Engineer: The target is programmed cell death protein 5 from Paramecium. Its site comprises two helical stretches and the loop between them, and the binder is a nanobody.

Target sequence: MDQLDQKQLEQLKQQQAQKEQMEEIKKSILTQILTPEAKQRLANIKLVKPEKAELIEVQLCQWAKQGKITNQLSEDELIKLLEAAEGQKKQETKVTFQRRKLSSDDDDDI

Starting nanobody: QVKLEESGGGLVQAGRSLRLSCAASEHIFSSFLMGWFRQAPGKERESVAVILWTGRTLSYADSVKGRFTISRDNAKKTLYLQMNSLKPEDTAVYYCAAPTFGPSGGDSWGQGTQVTVSS

Predicted structure:
């Protein structure tokens, strides 16, 4: 019993170490493929919209691992990529808010 | 209908040149990036050259730098790969591709065109 608990604790520590190693690899890749200005822009976006930033980080790392990016992306190019991704989200989620000035008593039977 | 179609491959002697073309649908040609990839027999597919929608080249494989040039013609919706000073090591099937976003995302690929470089 106690040895089983110690094995589980060791596995958790090893999983945490692997996660930290993967984050460092991701940071290293992003530093290689983004200009300093682009990297700073992505970091700022991560503070405000972390889901959007993570999506872009994952995509960029995948492209880098595939050899598609060997020159650095500029800040303007990163902004364009972010706008392209945001445009797809806006199409899907811009919705039920301002559907009309009318009351809630509209025909909501769907 | 085919969304990406490569052409221009063939058998050529080392030191010679070929130009590959990729005709793409408007939707695919509007991608953030497009590229050329190749797969030699028994090897994994590798990136050869990648270009942004602006026409700025984002990458070349080290093995082709200085010899190959990627370009795009927006009016013809056509991606090009100019291959100069060909070597036997360049023998492969060459594919045009564009990435897609989304859950079913991956690259859109053409059927490929064979390039064979004889010594």

How do they meet?

Analyst: Every structure and outcome here is computed, with no binding measured. Numbering runs sequentially along each chain, without an antibody scheme. The nanobody's CDR2 follows the target loop, Gly67 to Leu73, while CDR1 and CDR3 cover the target's helical Trp63 and Leu81. Each replacement is made in the reference, the best nanobody so far.

Engineer: What does Leu58→Tyr do in CDR2?

Analyst: Predicted binding is much weaker. Leu58 rests against target Ile69, Asn71 and Leu73, and its backbone pairs with the loop. The variant has no reliable placement, perhaps because a bulky ring disrupts that pairing.

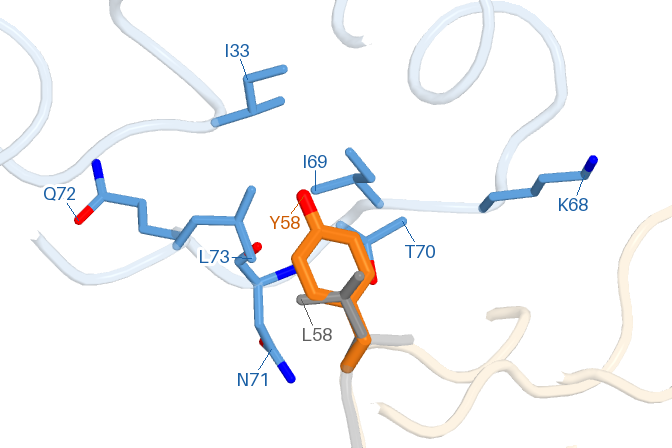
Leu58→Tyr overlaid on the reference pose, with the old side chain gray, the new orange, and target residues including Ile69 and Leu73 blue. Each close-up shows one of several predicted models, with close polar atoms joined by dashes; a bond that most other predictions lack is treated as absent in the text.

Engineer: And Arg56→Ser?

Analyst: It is expected to be a much weaker binder. Arg56 forms a salt bridge with target Glu77 and a hydrogen bond to the Gln72 backbone. Serine lacks both charge and reach, which may explain why its complex is uncertain.

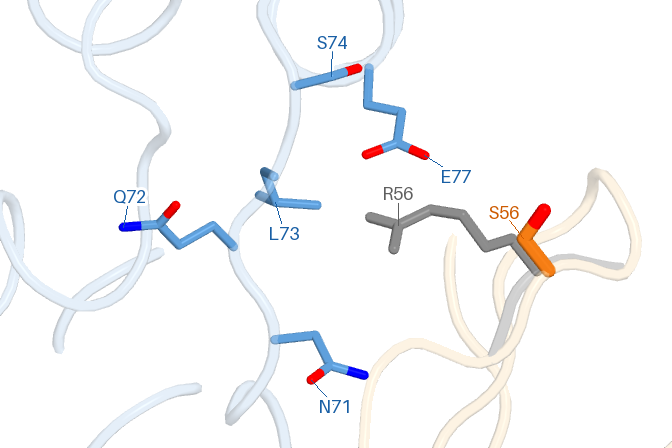
Arg56→Ser overlaid near target Gln72 and Glu77.

Engineer: What about Pro99→Gly in CDR3?

Analyst: It is predicted to bind much worse. Pro99 lies against target Trp63, and the variant finds no dependable pose. Glycine removes the ring and probably loosens CDR3.

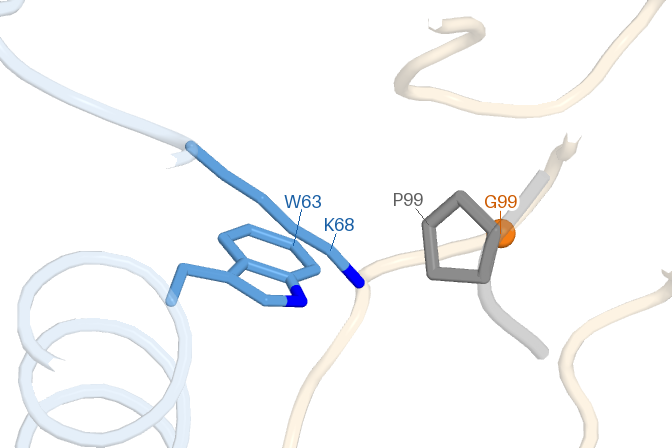
Pro99→Gly overlaid near target Trp63 and Lys68.

Engineer: How does Phe32→Ile fare in CDR1?

Analyst: Predicted binding is weaker. Phe32 covers target Trp63 and Leu81. Branched isoleucine may fit there less well than a flat ring, though its own contacts are unresolved.

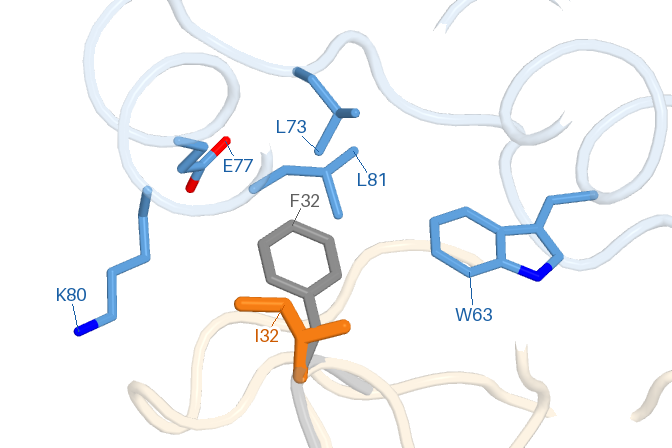
Phe32→Ile overlaid near target Trp63 and Leu81.

Engineer: What happens with Leu58→Ser?

Analyst: The variant is predicted to bind much worse and cannot be placed with confidence. Small, polar serine presumably cannot replace leucine's hydrophobic contact with target Ile69 and Leu73.

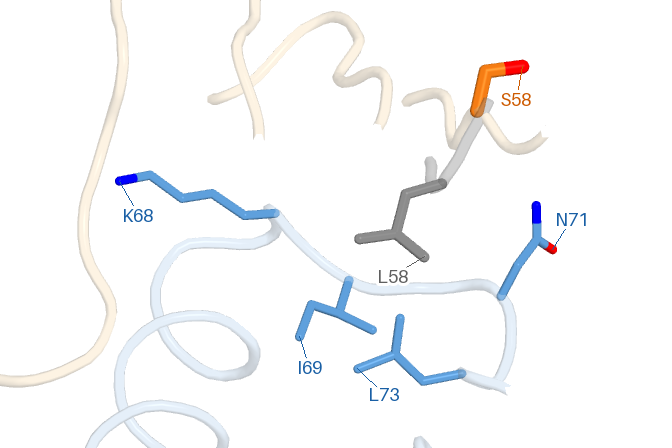
Leu58→Ser overlaid near target Ile69 and Leu73.

Engineer: And Leu52→Glu in CDR2?

Analyst: Predicted binding is far weaker, with no trustworthy pose. Leu52 touches target Leu73 and Glu77, so glutamate would probably put a negative charge beside both a hydrophobic residue and another acid.

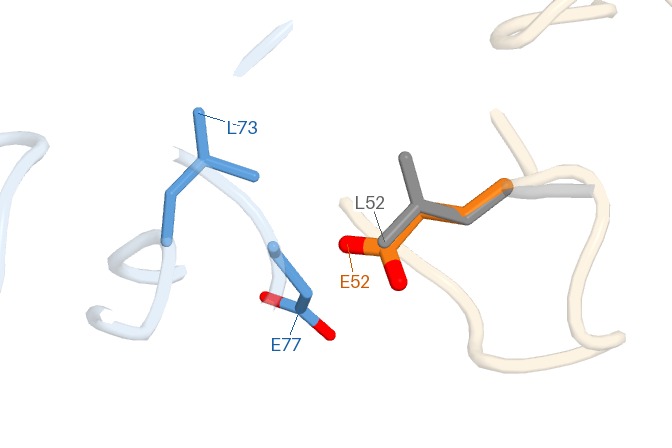
Leu52→Glu overlaid near target Leu73 and Glu77.

Engineer: What does Arg56→Asn give?

Analyst: It is expected to be a much weaker binder, of uncertain placement. Asparagine can form hydrogen bonds but, like serine, cannot supply the salt bridge to target Glu77.

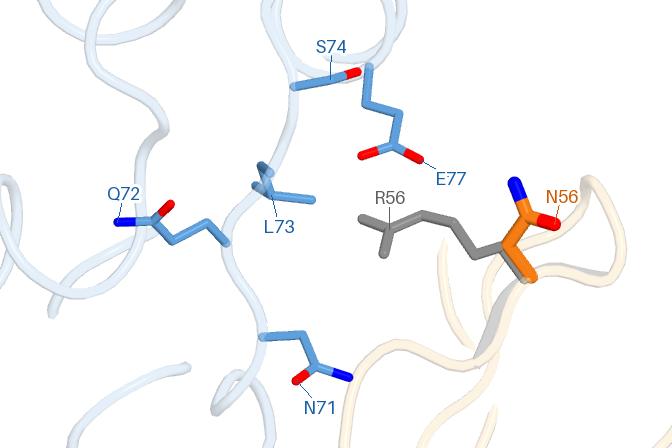
Arg56→Asn overlaid near target Gln72 and Glu77.

Engineer: How about Phe101→Val in CDR3?

Analyst: Predicted binding is stronger, and this becomes the reference. Phenylalanine contacts target Gln59, Trp63 and Leu81. Valine keeps the latter two and trades Gln59 for Ala85, suggesting that a compact hydrophobic group sits more comfortably between the helices.

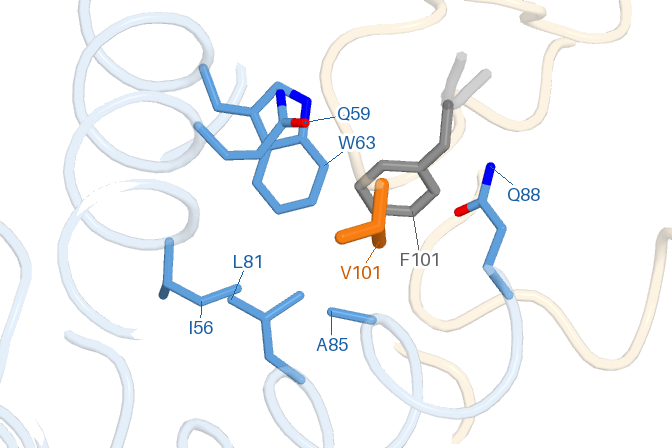
Phe101→Val with target Gln59, Trp63, Leu81 and Ala85.

Engineer: What does Phe32→Tyr do?

Analyst: It is predicted to bind much worse. In this reference, Phe32 nestles among target Trp63, Glu77, Lys80 and Leu81. The added hydroxyl may be crowded or costly to bury, but there is no reliable pose to show which.

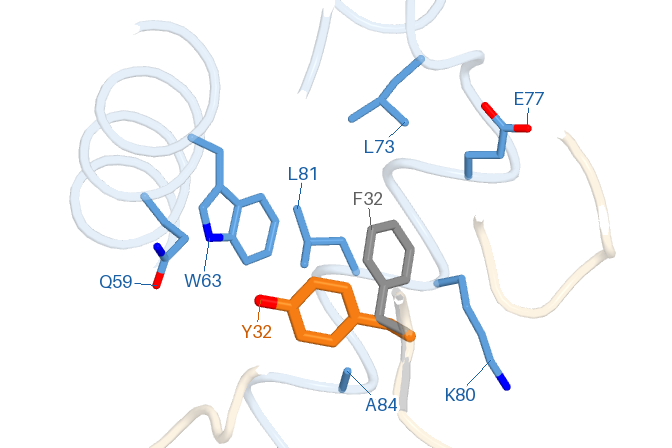
Phe32→Tyr overlaid near target Trp63, Glu77, Lys80 and Leu81.

Engineer: And Phe32→Pro?

Analyst: It is expected to be a weaker binder. Proline keeps target Leu81 and picks up Ala84, but loses Trp63, Glu77 and Lys80. Its small ring seems unable to span the patch.

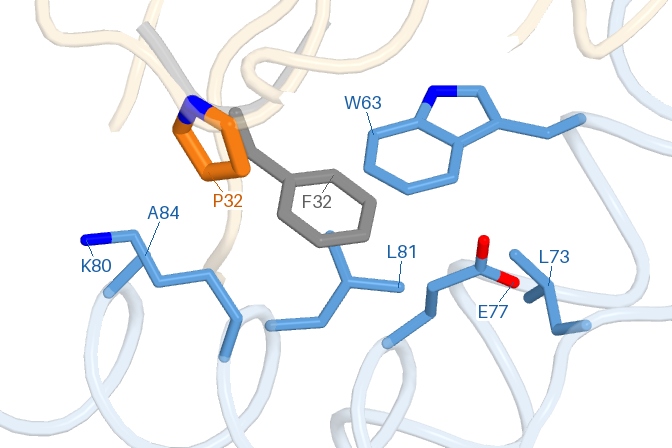
Phe32→Pro with target Trp63, Leu81 and Ala84.

Engineer: What comes of Gly102→Leu in CDR3?

Analyst: It is predicted to bind better and joins Val101 in the reference. Glycine offers a backbone hydrogen bond to target Gln59, whereas leucine lies along Ala85, Gln88 and Lys89. Binder Val101 also gains contact with target Gln88, and binder Pro103 with target Gln59. The wider coverage of the helices plausibly outweighs the lost bond.

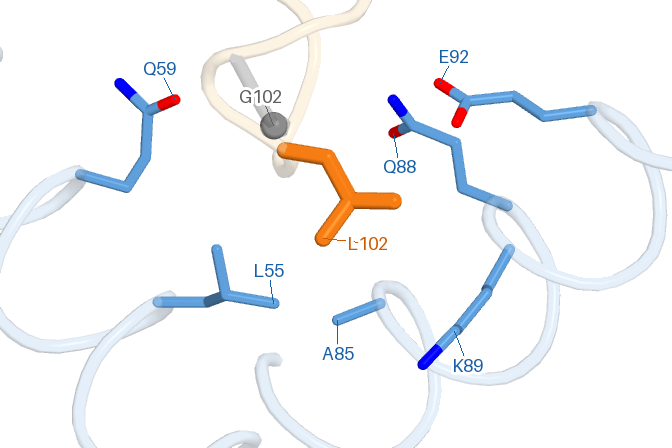
Gly102→Leu with target Gln59, Ala85, Gln88 and Lys89.

Engineer: How does Phe32→Lys fare?

Analyst: Predicted binding is much weaker, and the complex is poorly defined. Phe32 here meets target Trp63, Lys80 and Leu81. Lysine would bring charge onto a largely hydrophobic patch, where Lys80 may repel it.

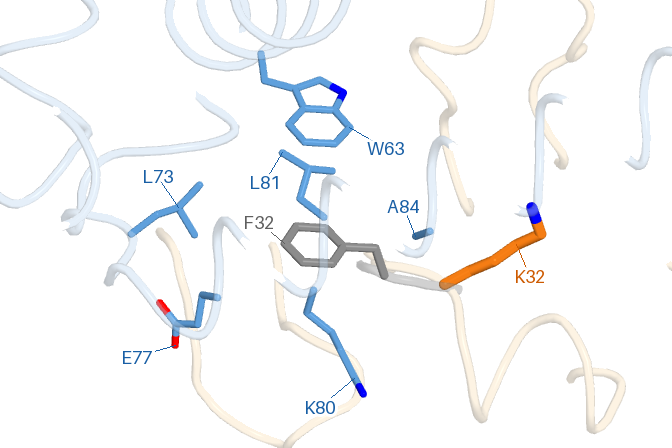
Phe32→Lys overlaid near target Trp63, Lys80 and Leu81.

Engineer: And Thr100→Ser in CDR3?

Analyst: It is expected to be a stronger binder and becomes the reference. Threonine only grazes target Gln59, Trp63 and Gln88. Serine forms a hydrogen bond to Gln88 and, through its backbone, to Gln59. The backbone of binder Leu102 now bonds to that glutamine too. Losing the methyl group may let CDR3 settle closer.

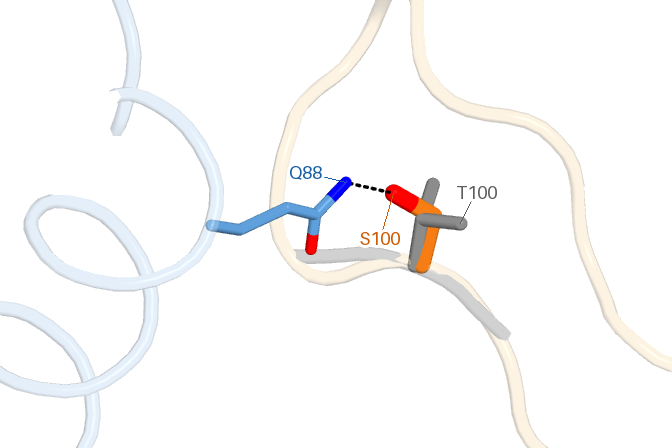
Thr100→Ser with target Gln88.

Engineer: What about Thr57→Asp in CDR2?

Analyst: Predicted binding is about the same, so the reference stays. Either residue bonds to target Asn71 through its backbone, probably making the side chain less important. Binder Leu58 gains contact with Asn71, without evident benefit.

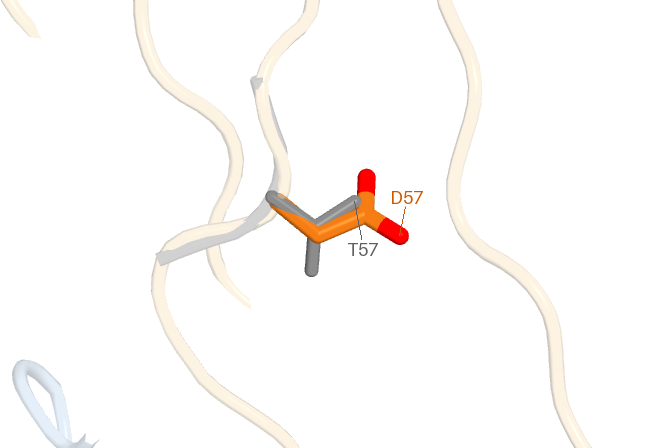
Thr57→Asp, with no target residue close enough to draw.

Engineer: What does Gly105→Ser do in CDR3?

Analyst: It is predicted to bind about as well and is not kept. Glycine just brushes target Gln88, while serine adds a hydrogen bond to Glu92. Competition from water may cancel that bond's value.

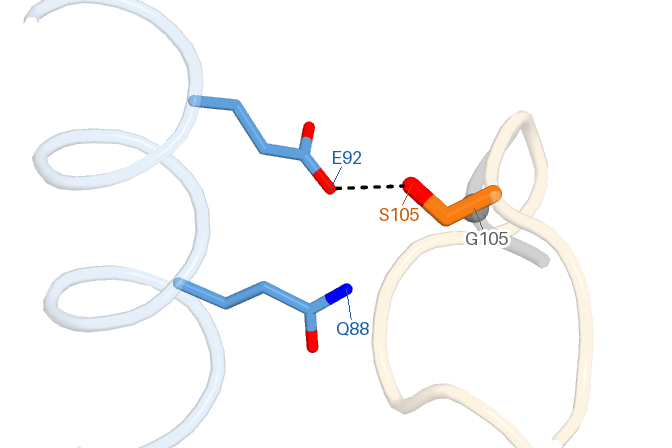
Gly105→Ser with target Gln88 and Glu92.

Engineer: And Trp53→Tyr in CDR2?

Analyst: Predicted binding is essentially unchanged, and Trp53 stays. Tryptophan leans on target Glu77 and Lys80, tyrosine only on Lys80, and binder Leu58 loses contact with target Ile69. An aromatic ring against Lys80 may be enough here.

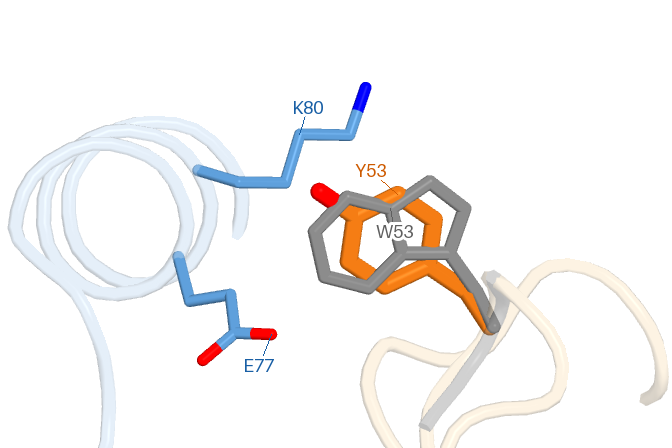
Trp53→Tyr with target Glu77 and Lys80.

Engineer: How does the Val101→Trp trial go?

Analyst: The variant is predicted to bind much worse. Valine contacts target Trp63, Leu81, Ala84, Ala85 and Gln88. Tryptophan reaches Leu55 but retains only Trp63 and Ala85. Binder Ser100 also loses its bond to target Gln88, and binder Leu102 loses target Ala85 and Lys89. The large ring probably displaces CDR3, consistent with valine's advantage over phenylalanine.

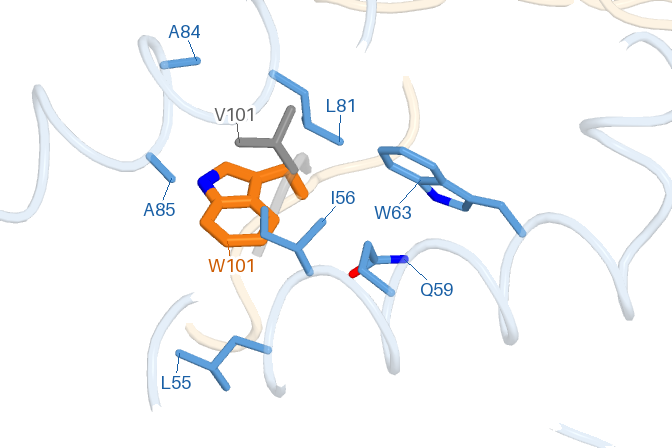
Val101→Trp with target Leu55, Trp63, Leu81 and Ala85.

Engineer: What about Gly105→His?

Analyst: It is expected to be a comparable binder, so Gly105 remains. Histidine rests on target Gln88, which glycine hardly reaches, and bonds to Glu92. As with serine, added contacts bring no clear gain.

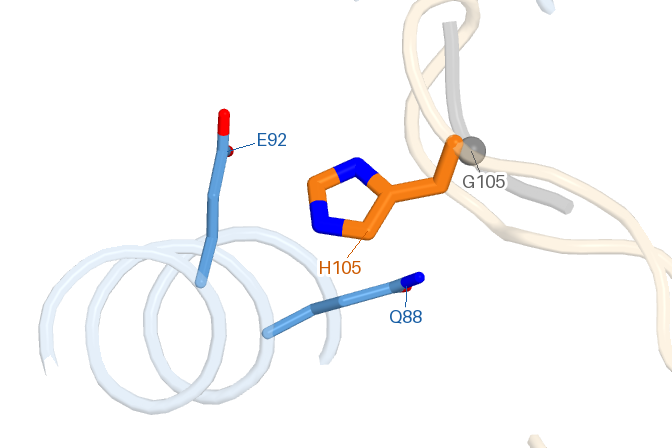
Gly105→His with target Gln88 and Glu92.

Engineer: And Leu58→Asp?

Analyst: Predicted binding is far weaker, with no convincing pose. Leu58 sits against target Ile69 and Leu73 while its backbone pairs with Thr70 and Asn71. Burying a charge there is probably costly. Together with tyrosine and serine, this suggests that both shape and hydrophobicity matter.

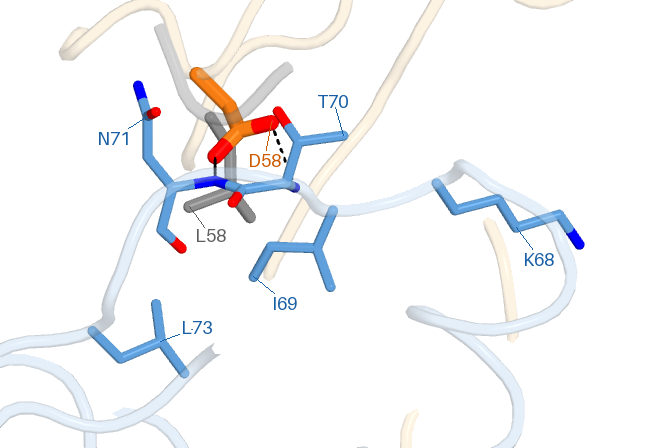
Leu58→Asp overlaid near target Ile69, Thr70, Asn71 and Leu73.

Engineer: Which design is best overall?

Analyst: The one carrying Phe101→Val, Gly102→Leu and Thr100→Ser. It is predicted to bind much better than the start, with a confidently modelled interface.

Final nanobody: QVKLEESGGGLVQAGRSLRLSCAASEHIFSSFLMGWFRQAPGKERESVAVILWTGRTLSYADSVKGRFTISRDNAKKTLYLQMNSLKPEDTAVYYCAAPSVLPSGGDSWGQGTQVTVSS

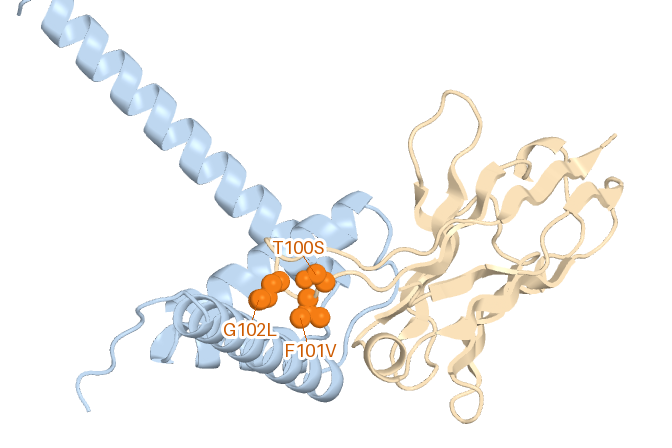
The final complex, with the target pale blue, the binder pale orange and the changed side chains as orange spheres.

Engineer: What does this target want from a binder?

Analyst: Around the target loop, the predictions favor backbone pairing with CDR2, leucines at binder positions 52 and 58, and a long, positive Arg56 opposite target Glu77. Over target Trp63 and Leu81, they prefer binder Phe32 to every alternative tried. Along the helices, they favor a CDR3 with rigid Pro99, small hydrogen-bonding Ser100, compact Val101 and hydrophobic Leu102.

Binder positions 53, 57 and 105 tolerate the replacements tried without clear gain. The predictions argue against acids at 52 or 58, serine or tyrosine at 58, short neutral residues at 56, glycine at 99, large rings at 101, and a positive charge or even an added hydroxyl at 32.